Researcher: The target is a bacterial DnaD domain-containing protein: MVAKSIIIPELKRVLKPPFAWINRRFLFNGFLAELSPQENLLYFFLVLVADRDGLSYYNYDKICQLLKLDVDDYVQARNSLIEKKLIALDNCLFQVLTLPEREKQVKLKQVQARSKESDFQAIANIFSKLTQFSGQS

The starting minibinder is: SLKDRVLTPEIRRGLRRFFRFVRENAKDDGLNEDETIELGKRILESRARKHGVSPEVLQIVQDELEKFMRQ

Structure prediction before any mutation:
């Protein structure tokens, strides 16, 4: 087993306020692996900018600009994080939530998640059909 | 016309589902009517680019979105 040693001693990080934090349960309980890259990016951004109550205020246009996300990718990521109970959103006010327990979430929110995800997928299917006109530019 | 070939009953049904989806998401964001239309047009533009949908077809669908939202 390789021992860890500090590589650049004079640049050893100093952990002083203000800083943001993520509970290591996010990794060990599988959220990091479950989320898409865009979902993780959005979640980490909201954690980074949140106050001590988990609150931040952003309109969608500013988030898309800051994170370099297409608007549909942002909407999908945002709705997925809400569905998974990782965040809440009300009129541009975001709240980062306590990491949820899995089994309660599956029973009730699975129905809601399937409904919203099905609607988003149906829209993508319509665009697949519209590609038959792609040669008419 | 191209519009008539694009807007089949099946496509119109799917688009109405999408327009309602946009309206519901816009309410969650506190958007007014003009902002809702802009959100929907931006989603359509991104999807059109990703699927290779022509600008002409995109415009037809964006026009239908605006008509739906302003009813």
């Amino acid at each position: 087993m390789v021992a860890k040693s500090i590589i650049i001693p004079e640049l050893k990080r100093v952990l002083k306020p203000p800083f943001a934090w993520i509970n290591r349960r996010f990794l060990f309980n599988g959220f990091l692996a479950e989320l898409s890259p865009q979902e993780n990016l959005l979640y980490f951004f909201l954690v980074l900018v949140a106050d001590r109550d988990g609150l931040s205020y952003y309109n969608y246009d500013k988030i898309c600009q800051l994170l370099k996300l297409d608007v549909d990718d942002y909407v999908q990521a945002r709705n997925s994080l809400i569905e998974k109970k990782l965040i809440a959103l009300d009129n541009c006010l975001f709240q980062v939530l306590t990491l949820p327990e899995r089994e309660k979430q599956v029973k009730l929110k699975q129905v809601q998640a399937r409904s919203k995800e099905s609607d988003f997928q149906a829209i993508a299917n319509i665009f697949s059909k519209l590609t038959q006109f792609s040669g008419q530019s | 016309s191209l519009k008539d070939r694009v807007l089949t009953p099946e496509i119109r049904r799917g688009l109405r589902r999408f327009f309602r989806f946009v309206r519901e998401n816009a309410k969650d964001d506190g958007l007014n009517e003009d902002e809702t239309i802009e959100l929907g047009k931006r989603i359509l533009e991104s999807r059109a680019r990703k699927h290779g949908v022509s600008p002409e077809v995109l415009q037809i669908v964006q026009d239908e979105l605006e008509k739906f939202m302003r009813q």

Every structure here, and every verdict on how a change affects binding, is computed rather than measured.

The first round makes R42V in the binder's helix 3 and E56T in helix 4. What happens?

Modeller: Predicted affinity is lower than for the start. R42 lies against target Y60 and V71 and forms a salt bridge with D61, which valine cannot do, while E56 has no steady partner. The variant has no reliable pose, so blaming the lost arginine is an inference.

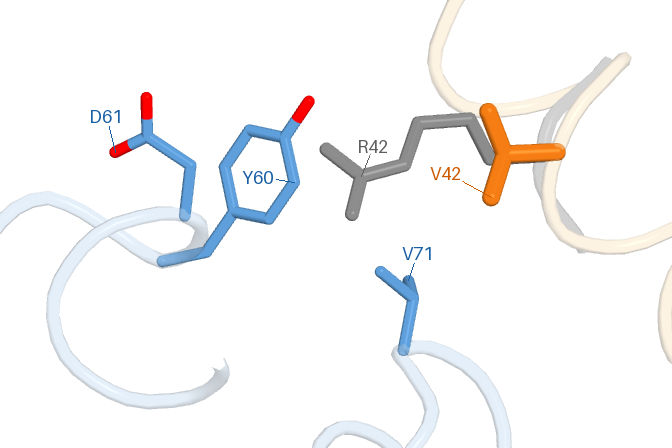
Binder change R42V near target Y60, D61 and V71, with the old side chain gray, the new one orange and target residues blue. Each close-up shows one of several predicted models, with close polar atoms joined by dashes; some don't hold up in repeat predictions, and the text doesn't count them.

Researcher: What about L15I, in helix 2?

Modeller: It scores about level with the start, which remains the running best. Leucine and isoleucine both only graze target I126, so exchanging these similar side chains plausibly matters little, despite some contact shifts elsewhere.

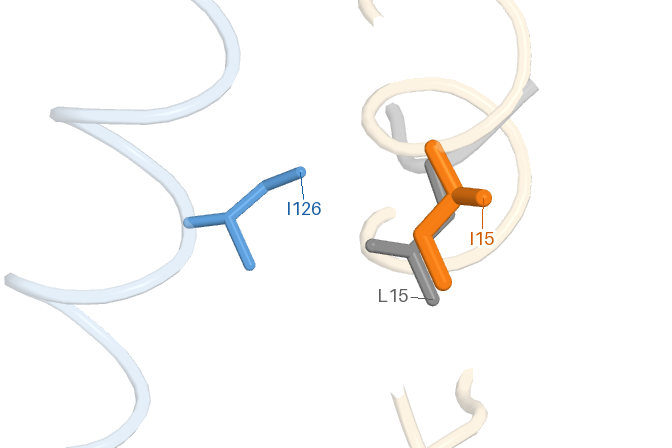
Binder change L15I beside target I126.

Researcher: And R17N, S46N and V61W, in helices 2, 3 and 4?

Modeller: That is expected to be a weaker binder. In the start, R17 pairs with target D119, S46 hydrogen-bonds to target D72, and V61 brushes target L130. The variant cannot be placed with confidence; the missing charge or tryptophan's bulk could be responsible.

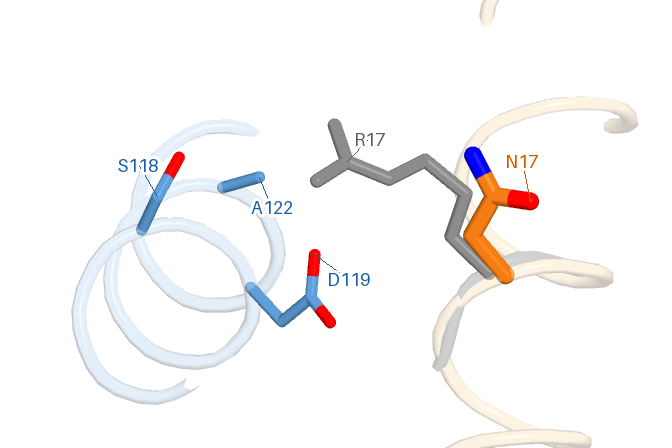
Binder change R17N, overlaid on the earlier pose, with target S118, D119 and A122.

Researcher: Next come I11R in helix 2, G30I in the following loop and K50R in helix 3.

Modeller: They score below the running best. I11 rests against target I126, K129 and L130, a largely nonpolar surface that may suit arginine poorly. G30's backbone bonds to target N91, and K50 pairs with target D70, D72 and D73. The new contacts are uncertain, and any of the changes could contribute.

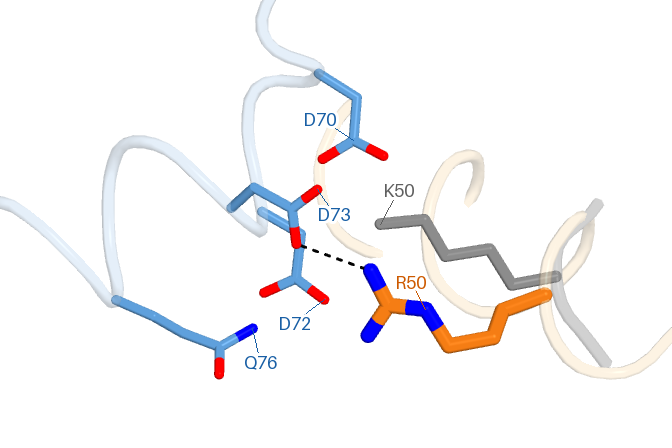
Binder change K50R with target D70, D72 and D73.

Researcher: How do V6E in helix 1 and I43V in helix 3 fare?

Modeller: Predicted affinity is lower. V6 meets target F133, and I43 meets target V71 and D72. No dependable pose emerges, but a charge beside an aromatic ring and a shorter side chain at 43 could each loosen the packing.

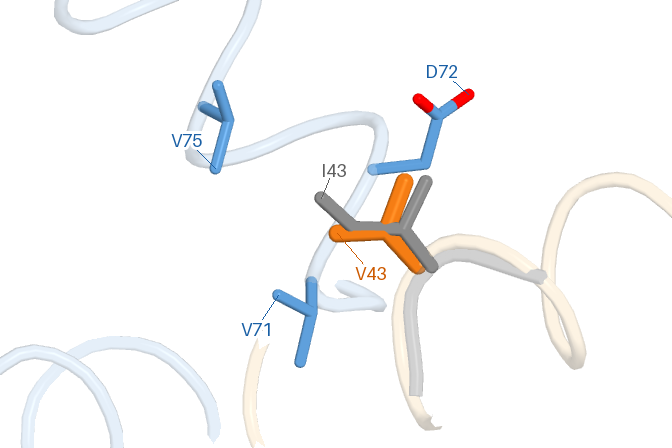
Binder change I43V with target V71, D72 and V75.

Researcher: What does N25L, in helix 2, do alone?

Modeller: It scores below the running best. The asparagine hydrogen-bonds to target R78 and N79. Leucine is similar in size but has no polar group, so although its placement is unresolved, the result suggests those bonds matter.

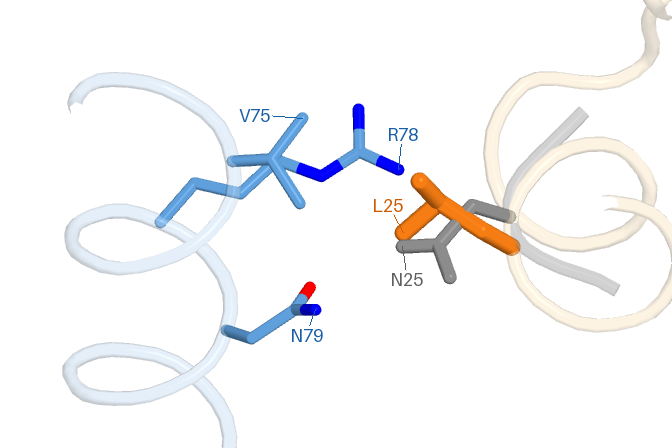
Binder change N25L with target V75, R78 and N79.

Researcher: And L39E with R47K, both in helix 3?

Modeller: The pair is expected to give a weaker binder. L39 leans on target Y60, while R47 bridges to target D72 and lies along F127. Glutamate may spoil the nonpolar contact, and lysine keeps the charge with less reach, but there is no trustworthy pose to check either idea.

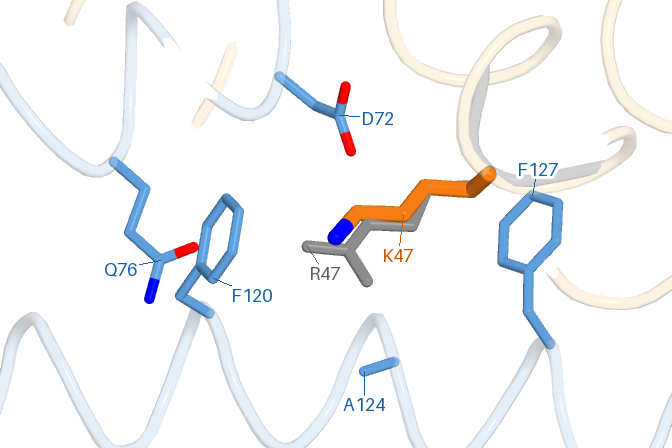
Binder change R47K, overlaid on the earlier pose, with target D72, F120 and F127.

Researcher: The next round combines V6L in helix 1 with L44W and K50R in helix 3.

Modeller: Predicted affinity is lower. V6 touches target F133, L44 touches target F127, and K50 faces the target's aspartate cluster. Each replacement is larger, so crowding is plausible, though the bound arrangement is uncertain. K50R again has company, leaving its own effect unknown.

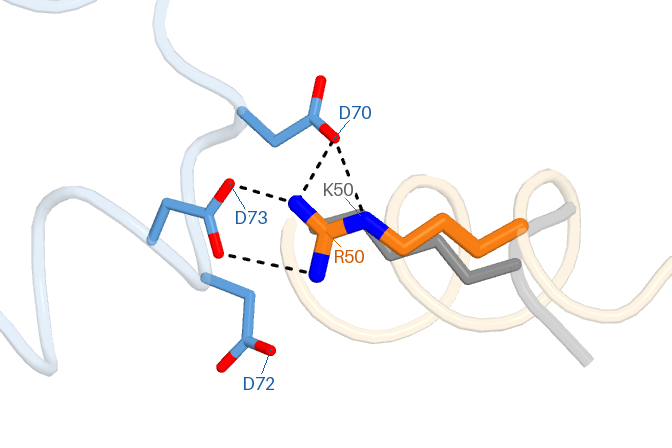
Binder change K50R beside target D70, D72 and D73.

Researcher: What about D29E, at the end of helix 2?

Modeller: It scores above the start and becomes the running best. Aspartate forms a salt bridge with target R78. Glutamate keeps it, and also hydrogen-bonds to and rests against target Y74. The extra methylene apparently lets the same charge reach another partner.

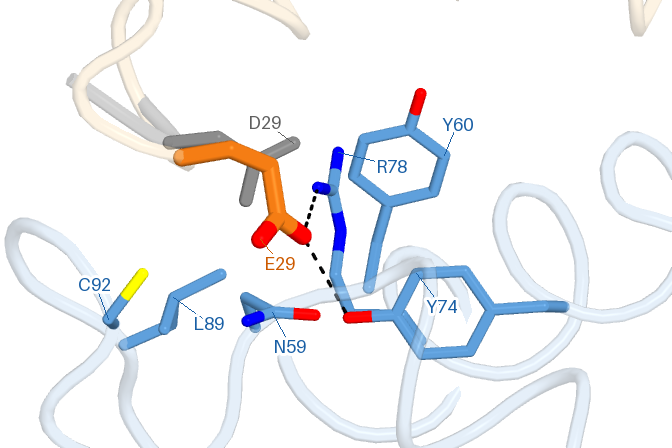
Binder change D29E with target Y60, Y74 and R78.

Researcher: On that background, how do L39F in helix 3 and V53K in the loop after it fare?

Modeller: Predicted affinity is higher, and both are carried forward. Where leucine reaches only target Y60, F39 spreads across Y60, V71 and V75. V53 touches target L130, whereas K53 finds no lasting partner. The ring's broader coverage looks the likelier source of the gain, though this round does not isolate it.

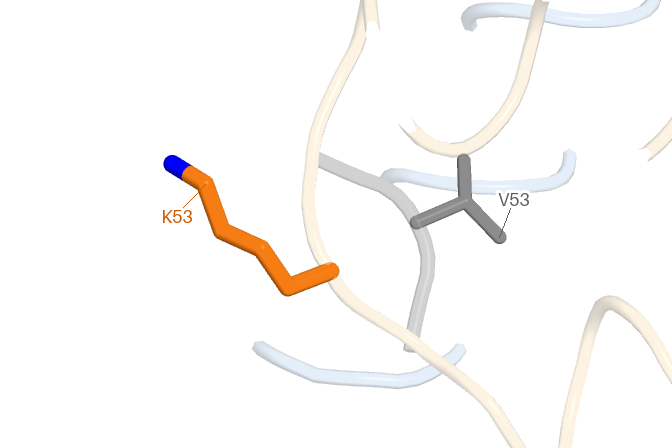
Binder change V53K, with no target residue close enough to be drawn.

Researcher: Then V6Y in helix 1 and S46F in helix 3?

Modeller: They score far below the running best. V6 nestles against target L130 and F133, and S46 sits against target D70. Aromatic rings may be too large for these sites, but the variant gives no credible pose to show it.

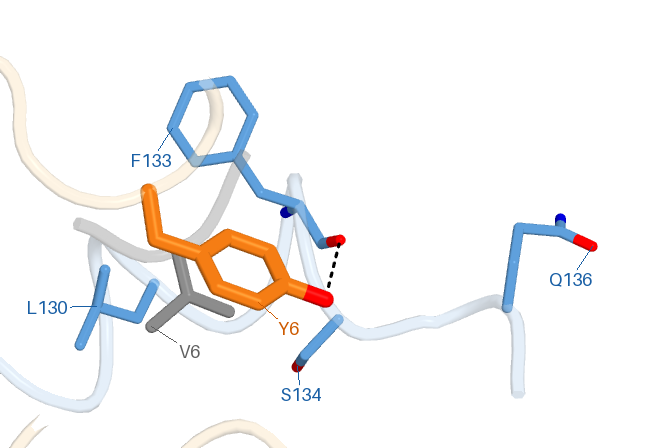
Binder change V6Y with target L130, F133 and S134.

Researcher: What about R47Q in helix 3, with K53V returning the loop position to valine?

Modeller: This is expected to be a stronger binder, and it becomes the running best. R47 has a salt bridge with target D72 and touches F120 and F127. Glutamine hydrogen-bonds to D72 instead and lies against target I123 and F127, so a positive charge seems dispensable here. V53 also reaches F127, where lysine had no steady contact. Either change, or both, could account for the gain.

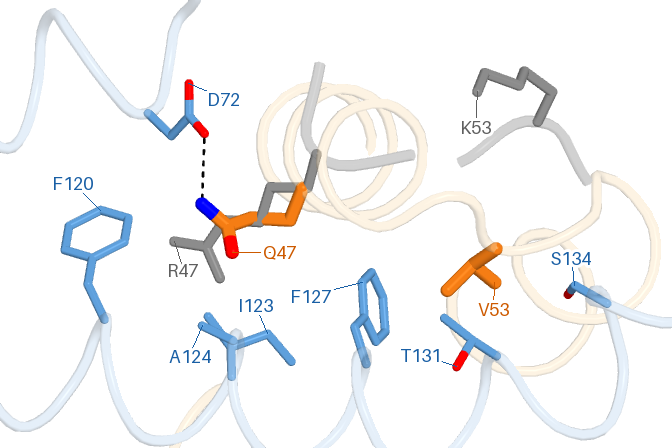
Binder changes R47Q and K53V with target D72, I123 and F127.

Researcher: Next are N25Y in helix 2, G30Q in the loop and K50I in helix 3.

Modeller: Predicted affinity is far lower. The changes remove the amide that bonds to target R78 and N79 and the charge that pairs with target D70, D72 and D73. G30 only skims target N91. Those polar losses are a reasonable explanation, although the new contacts cannot be established.

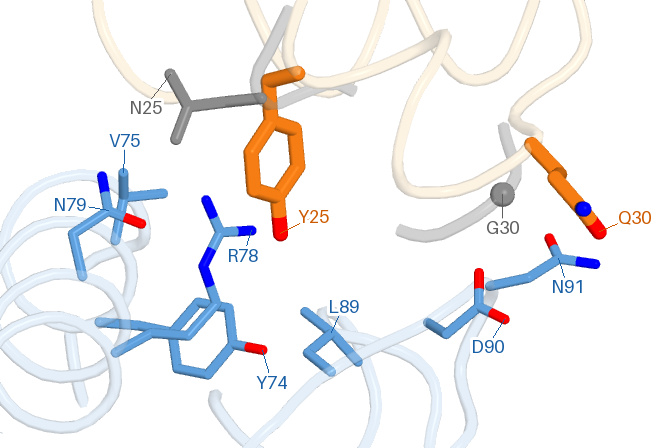
Binder changes N25Y and G30Q, overlaid on the earlier pose, with target R78, N79 and N91.

Researcher: How about F18V, F21I and E24K, all in helix 2?

Modeller: Together they score above the running best, and all are kept. F18 touches target I123, while V18 touches both I123 and I126. Position 21 stays against target D119 and trades F120 for I123. E24 has no stable partner, but K24 forms a salt bridge with D119. Compact branched side chains may fit this target helix better, and lysine complements its aspartate, but the contributions cannot be separated.

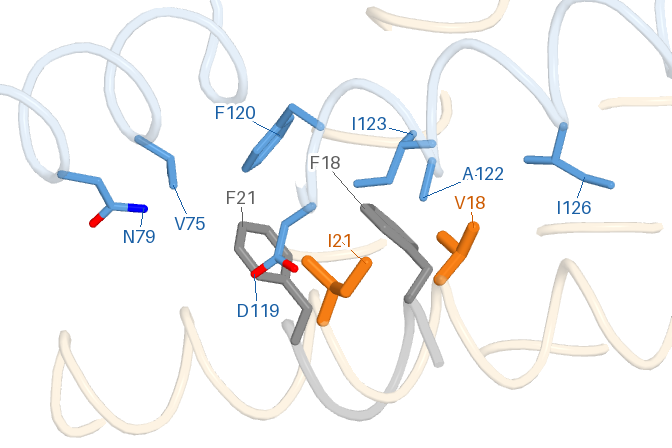
Binder changes F21I and F18V with target D119, F120, I123 and I126.

Researcher: And I21N in helix 2 with Q47L in helix 3?

Modeller: That is expected to be a much weaker binder. N21 hardly reaches target D119 and I123, which isoleucine presses against. L47 keeps target I123 and F127 but cannot hydrogen-bond to D72. Binder K24 also loses its salt bridge. Polarity seems misplaced at both sites, added where packing is useful and removed beside an acid.

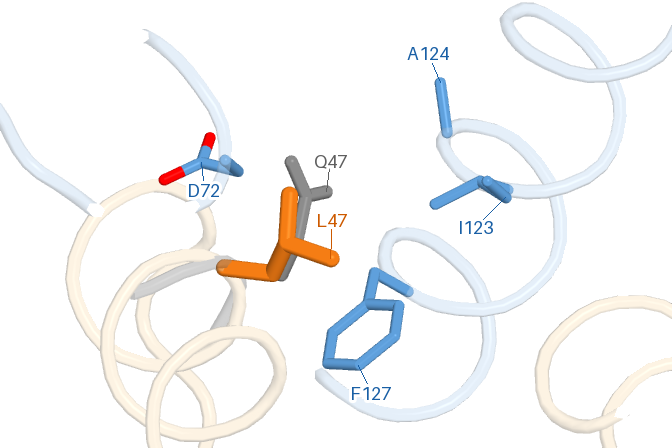
Binder change Q47L with target D72, I123 and F127.

Researcher: What comes of K24P in helix 2 and G30Q in the loop?

Modeller: Predicted affinity is much lower. Proline gives up the salt bridge to target D119 and may distort the helix, which would fit binder V18 losing target I126. Q30 makes fuller contact with target N91 than glycine does, without rescuing the pair.

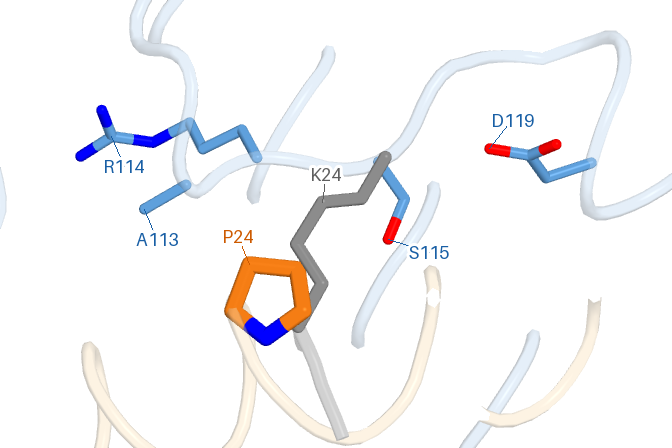
Binder change K24P with target R114, S115 and D119.

Researcher: Another round makes E10W and E29F in helix 2, and S54Y in the loop before helix 4.

Modeller: It scores far below the running best. E10's salt bridge with target K129 disappears, and tryptophan finds no steady substitute. F29 touches target Y60, Y74, R78 and L89 but forfeits glutamate's hydrogen bond and salt bridge. Y54 lies against target S134 and G135, without serine's backbone bond to S134. Added aromatic surface apparently cannot replace these polar links.

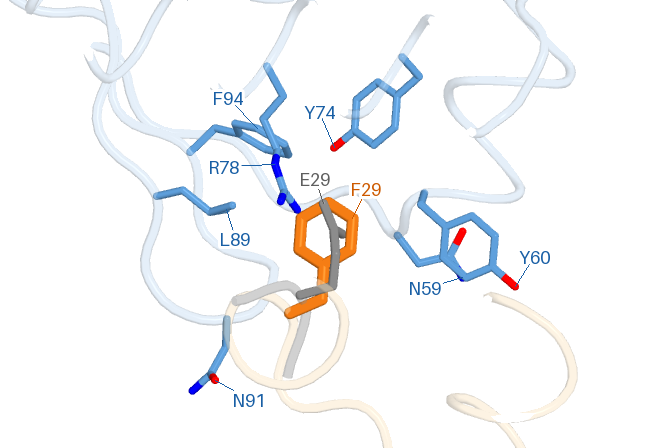
Binder change E29F with target Y60, Y74, R78 and L89.

Researcher: What about V6L, I11T and L44P, in helices 1, 2 and 3?

Modeller: A weaker binder is expected. L6 still meets target F133, and P44 still meets target F127. However, I11 rests on target K129 and L130, whereas T11 merely brushes L130. Binder E10 loses its salt bridge, and binder A48 loses F127. Thinner packing at 11 and a proline inside helix 3 are both plausible causes.

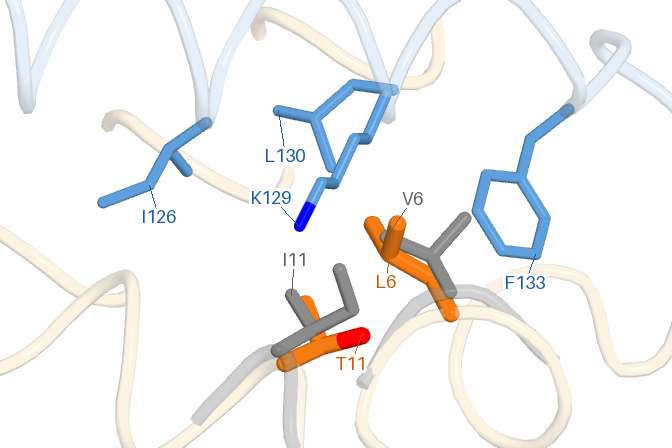
Binder changes V6L and I11T with target K129, L130 and F133.

Researcher: Which design is best overall?

Modeller: The one carrying F18V, F21I, E24K, D29E, L39F and R47Q. Its predicted affinity is far higher than the start's, and its interface is modelled with confidence. Its sequence is: SLKDRVLTPEIRRGLRRVFRIVRKNAKDEGLNEDETIEFGKRILESQARKHGVSPEVLQIVQDELEKFMRQ

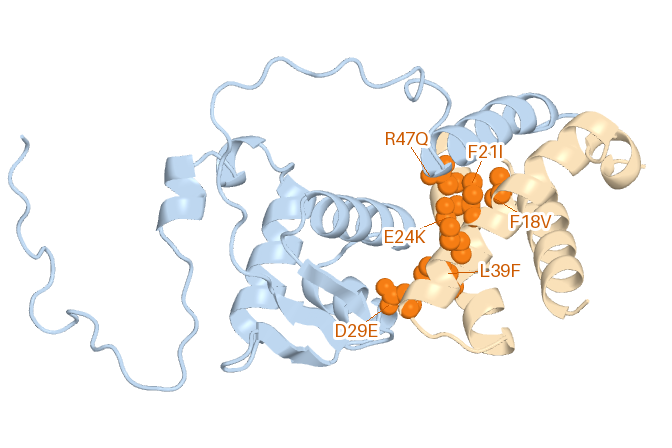
The whole final complex, with the target pale blue, the binder pale orange and side chains that differ from the start as orange spheres.

Researcher: So what does this target want from a binder?

Modeller: The predictions favor nonpolar side chains along the target helix bearing I123, I126, F127, L130 and F133. Binder V6, I11, V18, I21, L44, V53 and V57 supply them, with K24 and E10 alongside pairing with target D119 and K129, respectively. A separate target patch of Y60, V71 and V75 appears to suit an aromatic ring at binder position 39.

Elsewhere they favor matched polar groups. The target's acidic D61, D70, D72 and D73 are met by binder R42, R49 and K50, with hydrogen bonds from S46 and Q47. Around target Y74, R78 and N79, the preference is for binder asparagine at 25 and glutamate at 29. Those two choices have the cleanest support, since each was varied alone.

The predictions disfavor proline within the contacting helices, polar or charged replacements at binder positions 6, 11 and 21, large rings at 6, 44 and 46, and trading hydrogen bonds or salt bridges for nonpolar bulk. Most of these cautions come from combined changes, so they are less certain for any single position.